The target was the POU-specific atypical domain of Homeobox-containing protein 1 from Caenorhabditis elegans.

Target sequence: SQRTPMKEITTLDDPNELEEFMKQGEEACILDMKTFITQYSLRQTTVAMMTGVSQPYISKLLNGNHRELSLRCRKNIYCWYLNCRRHPNKLAAFLAD

Starting minibinder sequence: PSREEEIDVLRRRLRERYIELARGGEEARPRAAEQIDKEIRAARPELSDRDRRRLLLVVVEEGVAAQ

Backbone model:
């Protein structure tokens, strides 16, 4: 059974962190996420499971087609990334299940 | 050597660097990528943020694939 609630994985401790991240532009955000995903050998289906966003939309975002997702959806995925980057133990705990 | 060839040499060198830096396990991975980014900035300060991020991504992709 799932041990880490999806809301905990996508909710930031500091709500301003997302705004600061997005100031670099979404292309840069996406490249940063791709590098992280690659470093941890995460499959897109795993990212989909953790974020609650379907894998085809994960693929669209990571390939730069972010306008095909709602802003709220994109922000949710960015929050997931920021939480995992700041707290790699949350990612490790999820993957151990 | 052309700019493309110089970037290729740098990419291959940094791939080997990333592999070594990331041997420390999961906690070493974010620091490894940060160090590679720093080295790209030092070696090629003229690269745009986009091209720098793309080079970093390729280095990490190739480093992970080599393991």
């Amino acid at each position: 059974s799932q041990r880490t609630p999806m809301k905990e994985i996508t909710t930031l401790d500091d709500p301003n962190e997302l705004e600061e991240f997005m100031k670099q532009g979404e292309e840069a955000c996406i490249l940063d996420m791709k590098t992280f995903i690659t470093q941890y050998s995460l499959r897109q289906t795993t990212v989909a499971m953790m974020t609650g966003v379907s894998q085809p939309y994960i693929s669209k975002l990571l390939n730069g087609n972010h306008r095909e997702l709602s802003l709220r959806c994109r922000k949710n995925i960015y929050c997931w990334y920021l939480n995992c980057r700041r707290h790699p133990n949350k990612l490790a705990a999820f993957l151990a299940d | 050597p052309s700019r493309e060839e110089e970037i290729d040499v740098l990419r291959r060198r940094l791939r080997e660097r990333y592999i070594e830096l990331a041997r420390g396990g999961e906690e070493a991975r974010p620091r490894a990528a940060e160090q590679i980014d720093k080295e790209i900035r030092a070696a090629r300060p003229e690269l745009s943020d986009r091209d720098r991020r793309r080079l970093l991504l390729v280095v990490v992709e190739e480093g992970v694939a080599a393991q």

All structures and binding effects described here were predicted computationally, not measured in experiments.

Trial 1 introduced Glu26→Leu, Val60→Ile and Val64→Gln into the starting binder, the initial parent, and came out far behind in the prediction. In the parent, Glu26 lay against target Tyr40, Val60 against target Thr35, Thr38 and Gln39, and Val64 against target Thr38. The variant could not be placed reliably on the target, and no single mutation could be blamed.

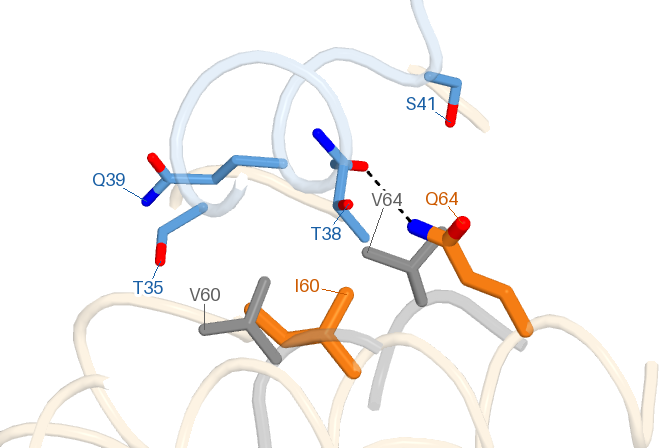
Val60→Ile and Val64→Gln near target Thr35, Thr38, Gln39 and Ser41, with old side chains gray, new ones orange and target residues blue. In every panel, a dashed line is a polar contact in that particular model; some don't hold up in repeat predictions, and the text doesn't count them.

In trial 2, Val58→Thr gave what was probably a poorer predicted binder and was not kept. Neither side chain touched the target consistently, but along binder helix 3, Arg50 stopped packing against target Glu27, Arg54 lost its salt bridge to that residue and sat near the like-charged target Lys34, and Leu56 left target Thr35. Any cost appeared to be indirect.

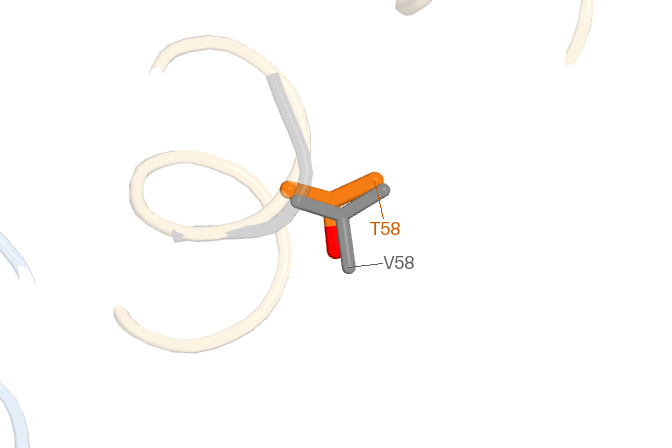
Val58→Thr, with no target residue near enough to show.

Trial 3 paired Leu57→Arg with Val60→Leu, and computed binding went down sharply. The parent's Leu57 rested on target Lys34 and Thr35, one helical turn from binder Val60. An arginine might have been repelled by that lysine, or a leucine at 60 might have been crowded, but the variant yielded no trustworthy complex in which to check.

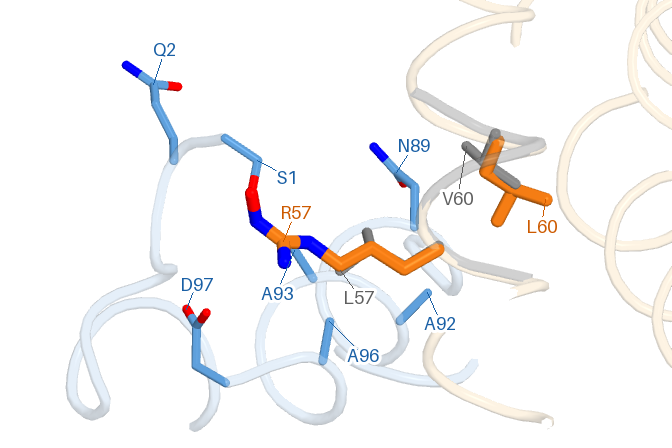
Leu57→Arg and Val60→Leu, with the parent superimposed on the new pose, near target Ser1, Gln2, Asn89, Ala92, Ala93, Ala96 and Asp97.

Trial 4 made Leu57→Glu alone, and the predicted effect was strongly negative. This single mutation left the binding arrangement uncertain. Glutamate could in principle have paired with target Lys34, so the result suggested that nonpolar packing against Lys34 and Thr35 mattered more than complementary charge. The starting design remained the parent.

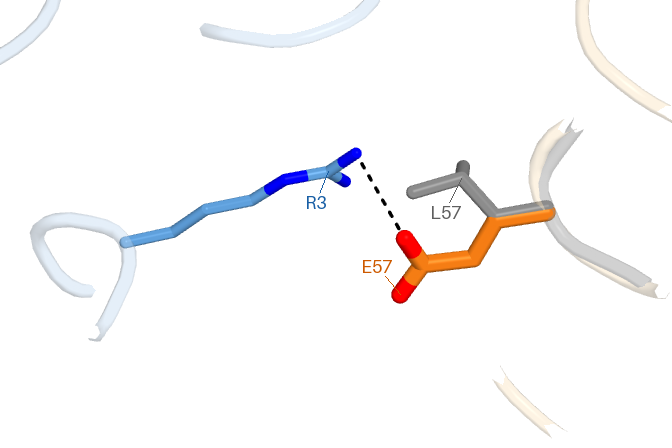
Leu57→Glu near target Arg3, with the parent superimposed on the new pose.

Trial 5 combined Glu26→Leu and Glu27→Met in binder helix 2 and came out ahead in the prediction. Leu26 preserved the contact with target Tyr40, while Met27 reached target Pro88, where the glutamate had lacked a regular partner. Added nonpolar contact or reduced negative charge could have helped, though the mutations were not tested separately. Both were carried forward.

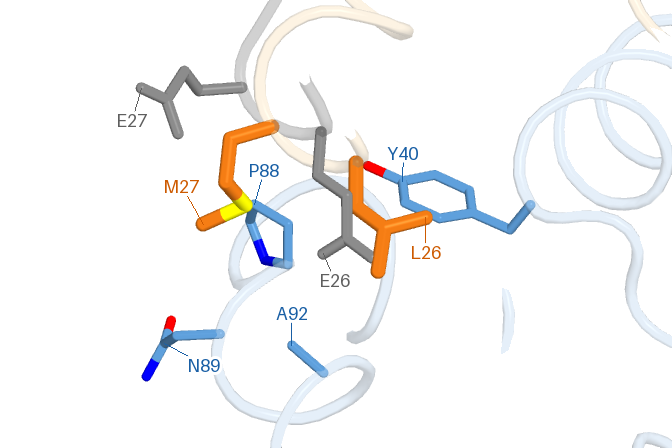
Glu26→Leu and Glu27→Met near target Tyr40, Pro88, Asn89 and Ala92.

Trial 6 applied Val58→Thr to the new parent, and computed binding was essentially unchanged. Position 58 again had no lasting contact with the target, and the salt bridge from binder Arg50 to target Glu27 disappeared without evident cost. Valine was retained.

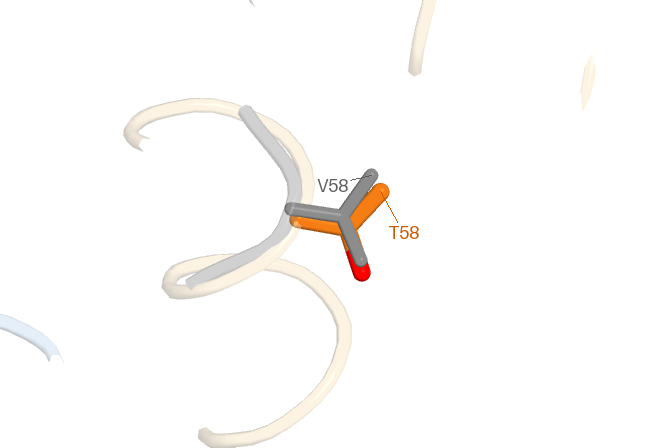
Val58→Thr, with no target residue within drawing distance.

With Ala33→Gly in trial 7, computed binding went up, and the variant became the parent. Both residues at this helix 2 position only grazed target Gln39, so the contacts did not explain the gain. Glycine usually destabilizes a helix, but removing the methyl group may have allowed a closer fit.

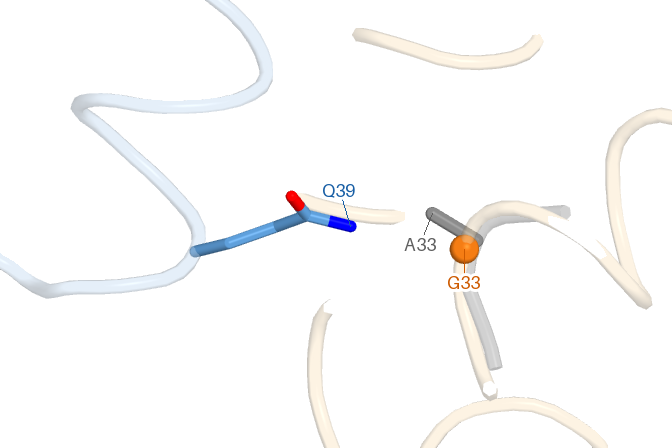
Ala33→Gly beside target Gln39.

Trial 8 brought together Leu26→Glu, Pro30→Ile and Arg50→Leu, giving a slightly better predicted binder. Positions 26 and 30 both stayed against target Tyr40. Leu50 gave up the salt bridge to target Glu27 but packed against both that residue and target Ala28. Elsewhere, binder Met27 and Arg29 lost their packing with target Pro88 and Gln39, respectively. Broader nonpolar contact at 50, or removal of a helical proline, may have outweighed these losses. All three mutations passed into the parent.

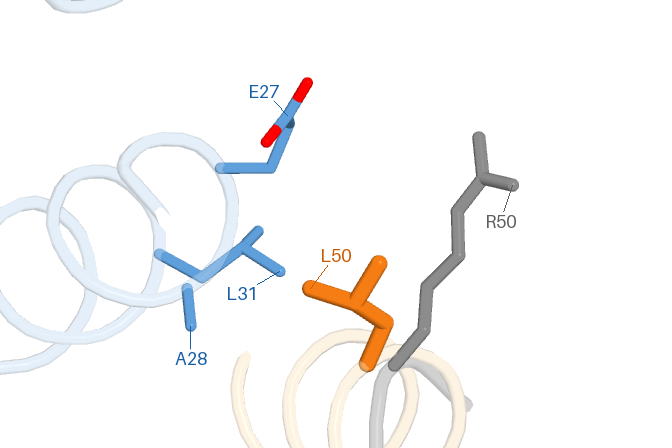
Arg50→Leu near target Glu27, Ala28 and Leu31.

For Glu26→His, Arg29→Met and Val60→Thr in trial 9, the predicted effect was neutral. Met29 packed against target Gln39 but lacked arginine's side-chain hydrogen bond to that residue's backbone, which His26 now bonded instead. Thr60, similar in shape to valine, kept target Thr38 and Gln39 and added Thr35. Binder Leu56 lost target Thr35, while binder Ile30 gained target Gln39. These exchanges may have cancelled out, and the parent stood.

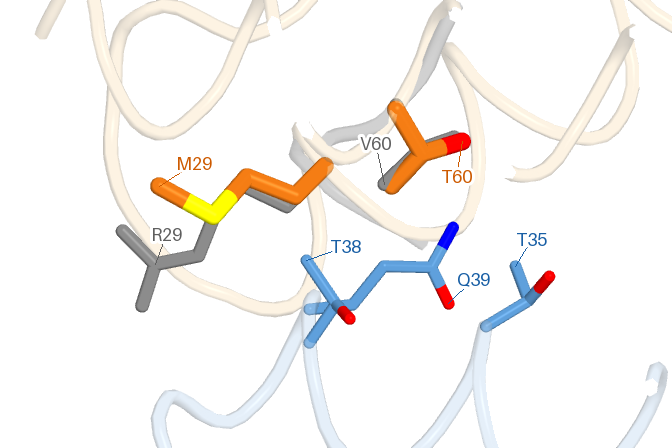
Val60→Thr and Arg29→Met near target Thr35, Thr38 and Gln39.

Trial 10, Arg29→Thr, came out level in the prediction and was not adopted. Thr29 kept the hydrogen bond from its own backbone to target Gln39, and replaced arginine's side-chain bond with packing against target Gln39 and Tyr40. Binder Glu26 added a backbone hydrogen bond to target Tyr40 and contact with Ala92, and binder Met27 regained target Pro88. The arginine side chain thus seemed replaceable.

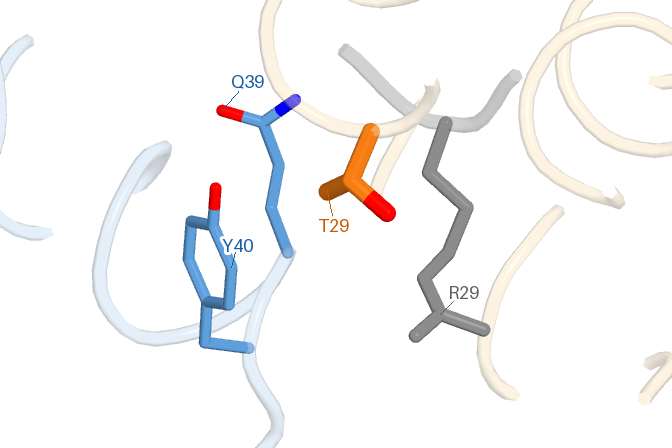
Arg29→Thr beside target Gln39 and Tyr40.

In trial 11, Tyr18→Ser and Ile30→Gln produced a poorer predicted binder. Tyr18, in helix 1, had brushed target Gln39, whereas serine made no regular contact. Gln30 hydrogen-bonded to target Tyr40 instead of packing against it, and binder Arg29 traded its backbone hydrogen bond to target Gln39 for packing. Either lost nonpolar cover on the target's aromatic ring or weaker support within the binder could have been responsible.

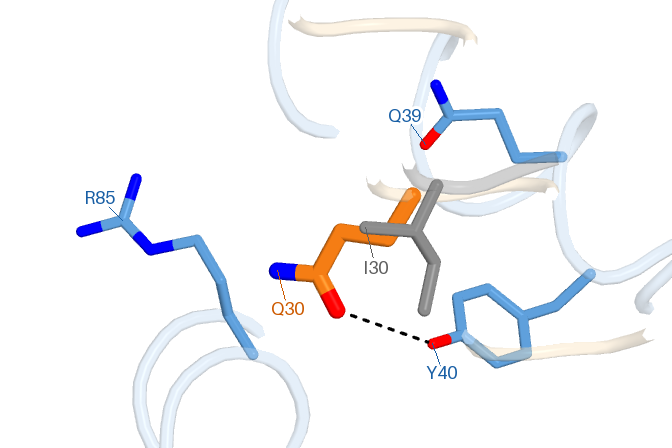
Ile30→Gln near target Gln39, Tyr40 and Arg85.

Trial 12 tested Tyr18→Gln with Val60→Asn, and computed binding went down steeply. The parent's Val60 sat against target Thr38 and Gln39, and its Tyr18 lightly touched the latter, but the variant had no dependable placement. Asparagine, polar and a poor helix former, plausibly disrupted this patch, although losing the tyrosine may also have contributed.

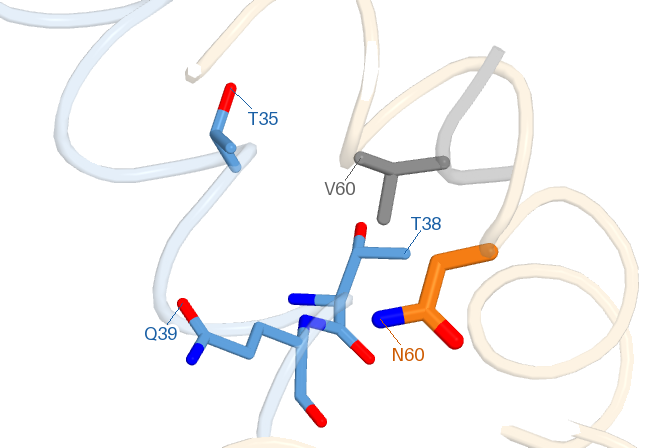
Val60→Asn near target Thr35, Thr38 and Gln39.

Trial 13 combined Arg29→Lys, Arg53→Gln and Leu57→Glu and came out far behind in the prediction. In the parent, Arg29 bonded to target Gln39, while Arg53 hydrogen-bonded to target Gln24, lay along target Ala28, Leu31 and Asp32, and formed a salt bridge with Asp32 that glutamine could not reproduce. No credible complex emerged. Because Leu57→Glu alone had been highly damaging in an earlier parent, the cost of the other mutations remained unknown.

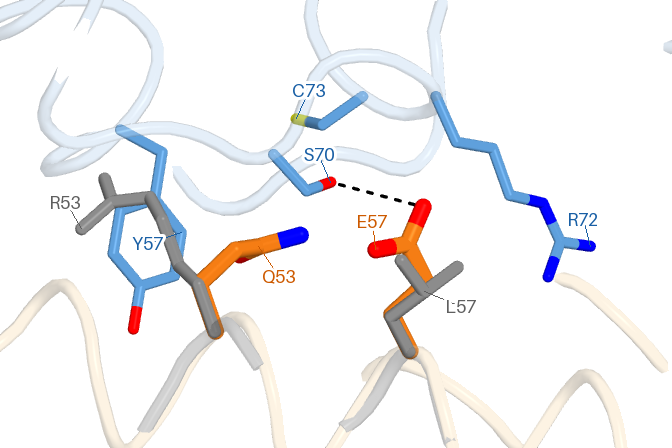
Arg53→Gln and Leu57→Glu, with the parent superimposed on the new pose, near target Tyr57, Ser70, Arg72 and Cys73.

Trial 14 introduced Glu26→Arg and Gln35→Glu, and computed binding stayed about the same. Arg26 remained on target Tyr40, reached target Ala92 and formed a salt bridge with target Asp97, while binder position 35 had no regular partner before or after. Binder Met27 also gained packing with target Pro88, as did Arg29 and Ile30 with target Gln39. Why these additions brought no benefit was unclear, and the parent was kept.

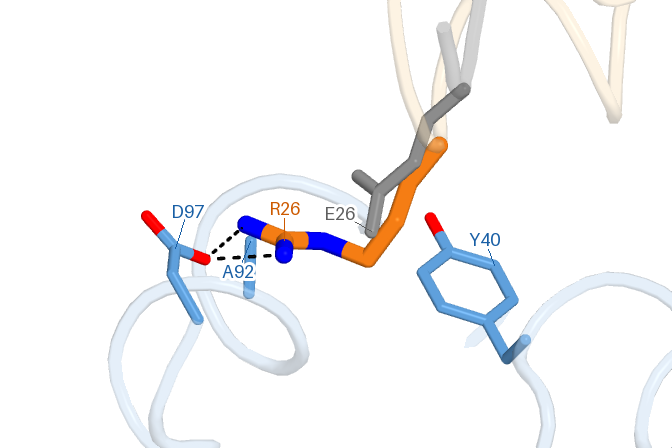
Glu26→Arg near target Tyr40, Ala92 and Asp97.

The best design overall was that of trial 8, which differed from the start by Glu27→Met, Pro30→Ile, Ala33→Gly and Arg50→Leu. It was a far better predicted binder than the starting design, and its interface was modelled with confidence.

Final sequence: PSREEEIDVLRRRLRERYIELARGGEMARIRAGEQIDKEIRAARPELSDLDRRRLLLVVVEEGVAAQ

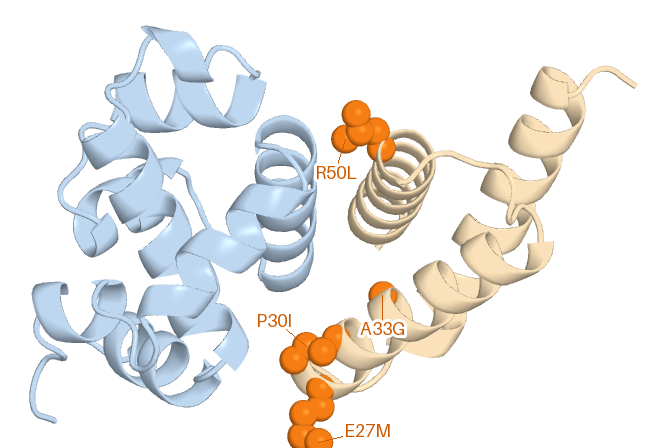
The final complex, with the target pale blue, the binder pale orange and side chains that differ from the start as orange spheres.

Overall, the predictions favored a binder whose helix 3 laid mostly nonpolar surface along the target's helical residues from Gln24 to Gln39. Leu57 met target Lys34 and Thr35, and compact, branched Val60 met target Thr38 and Gln39. Around them, Leu50 covered target Glu27 and Ala28, Arg53 paired with target Asp32, Arg54 lay on target Leu31, Leu56 on target Thr35, and Glu61 and Val64 on target Thr38. In helix 2, they favored glycine at 33 and, on the evidence of combined mutations, methionine at 27 and nonpolar isoleucine at 30 against target Tyr40. Positions 26 and 29 accepted varied side chains, with the tolerated variants preserving packing on target Tyr40 and a backbone hydrogen bond to target Gln39.

Extra salt bridges were no guarantee of better predicted binding. The clearest thing to avoid was charge at binder position 57, particularly glutamate. At 60, threonine was tolerated in one combination, whereas isoleucine, leucine and asparagine appeared only in multiple mutants that fell far behind, leaving a side chain of valine's size and shape as the favored choice.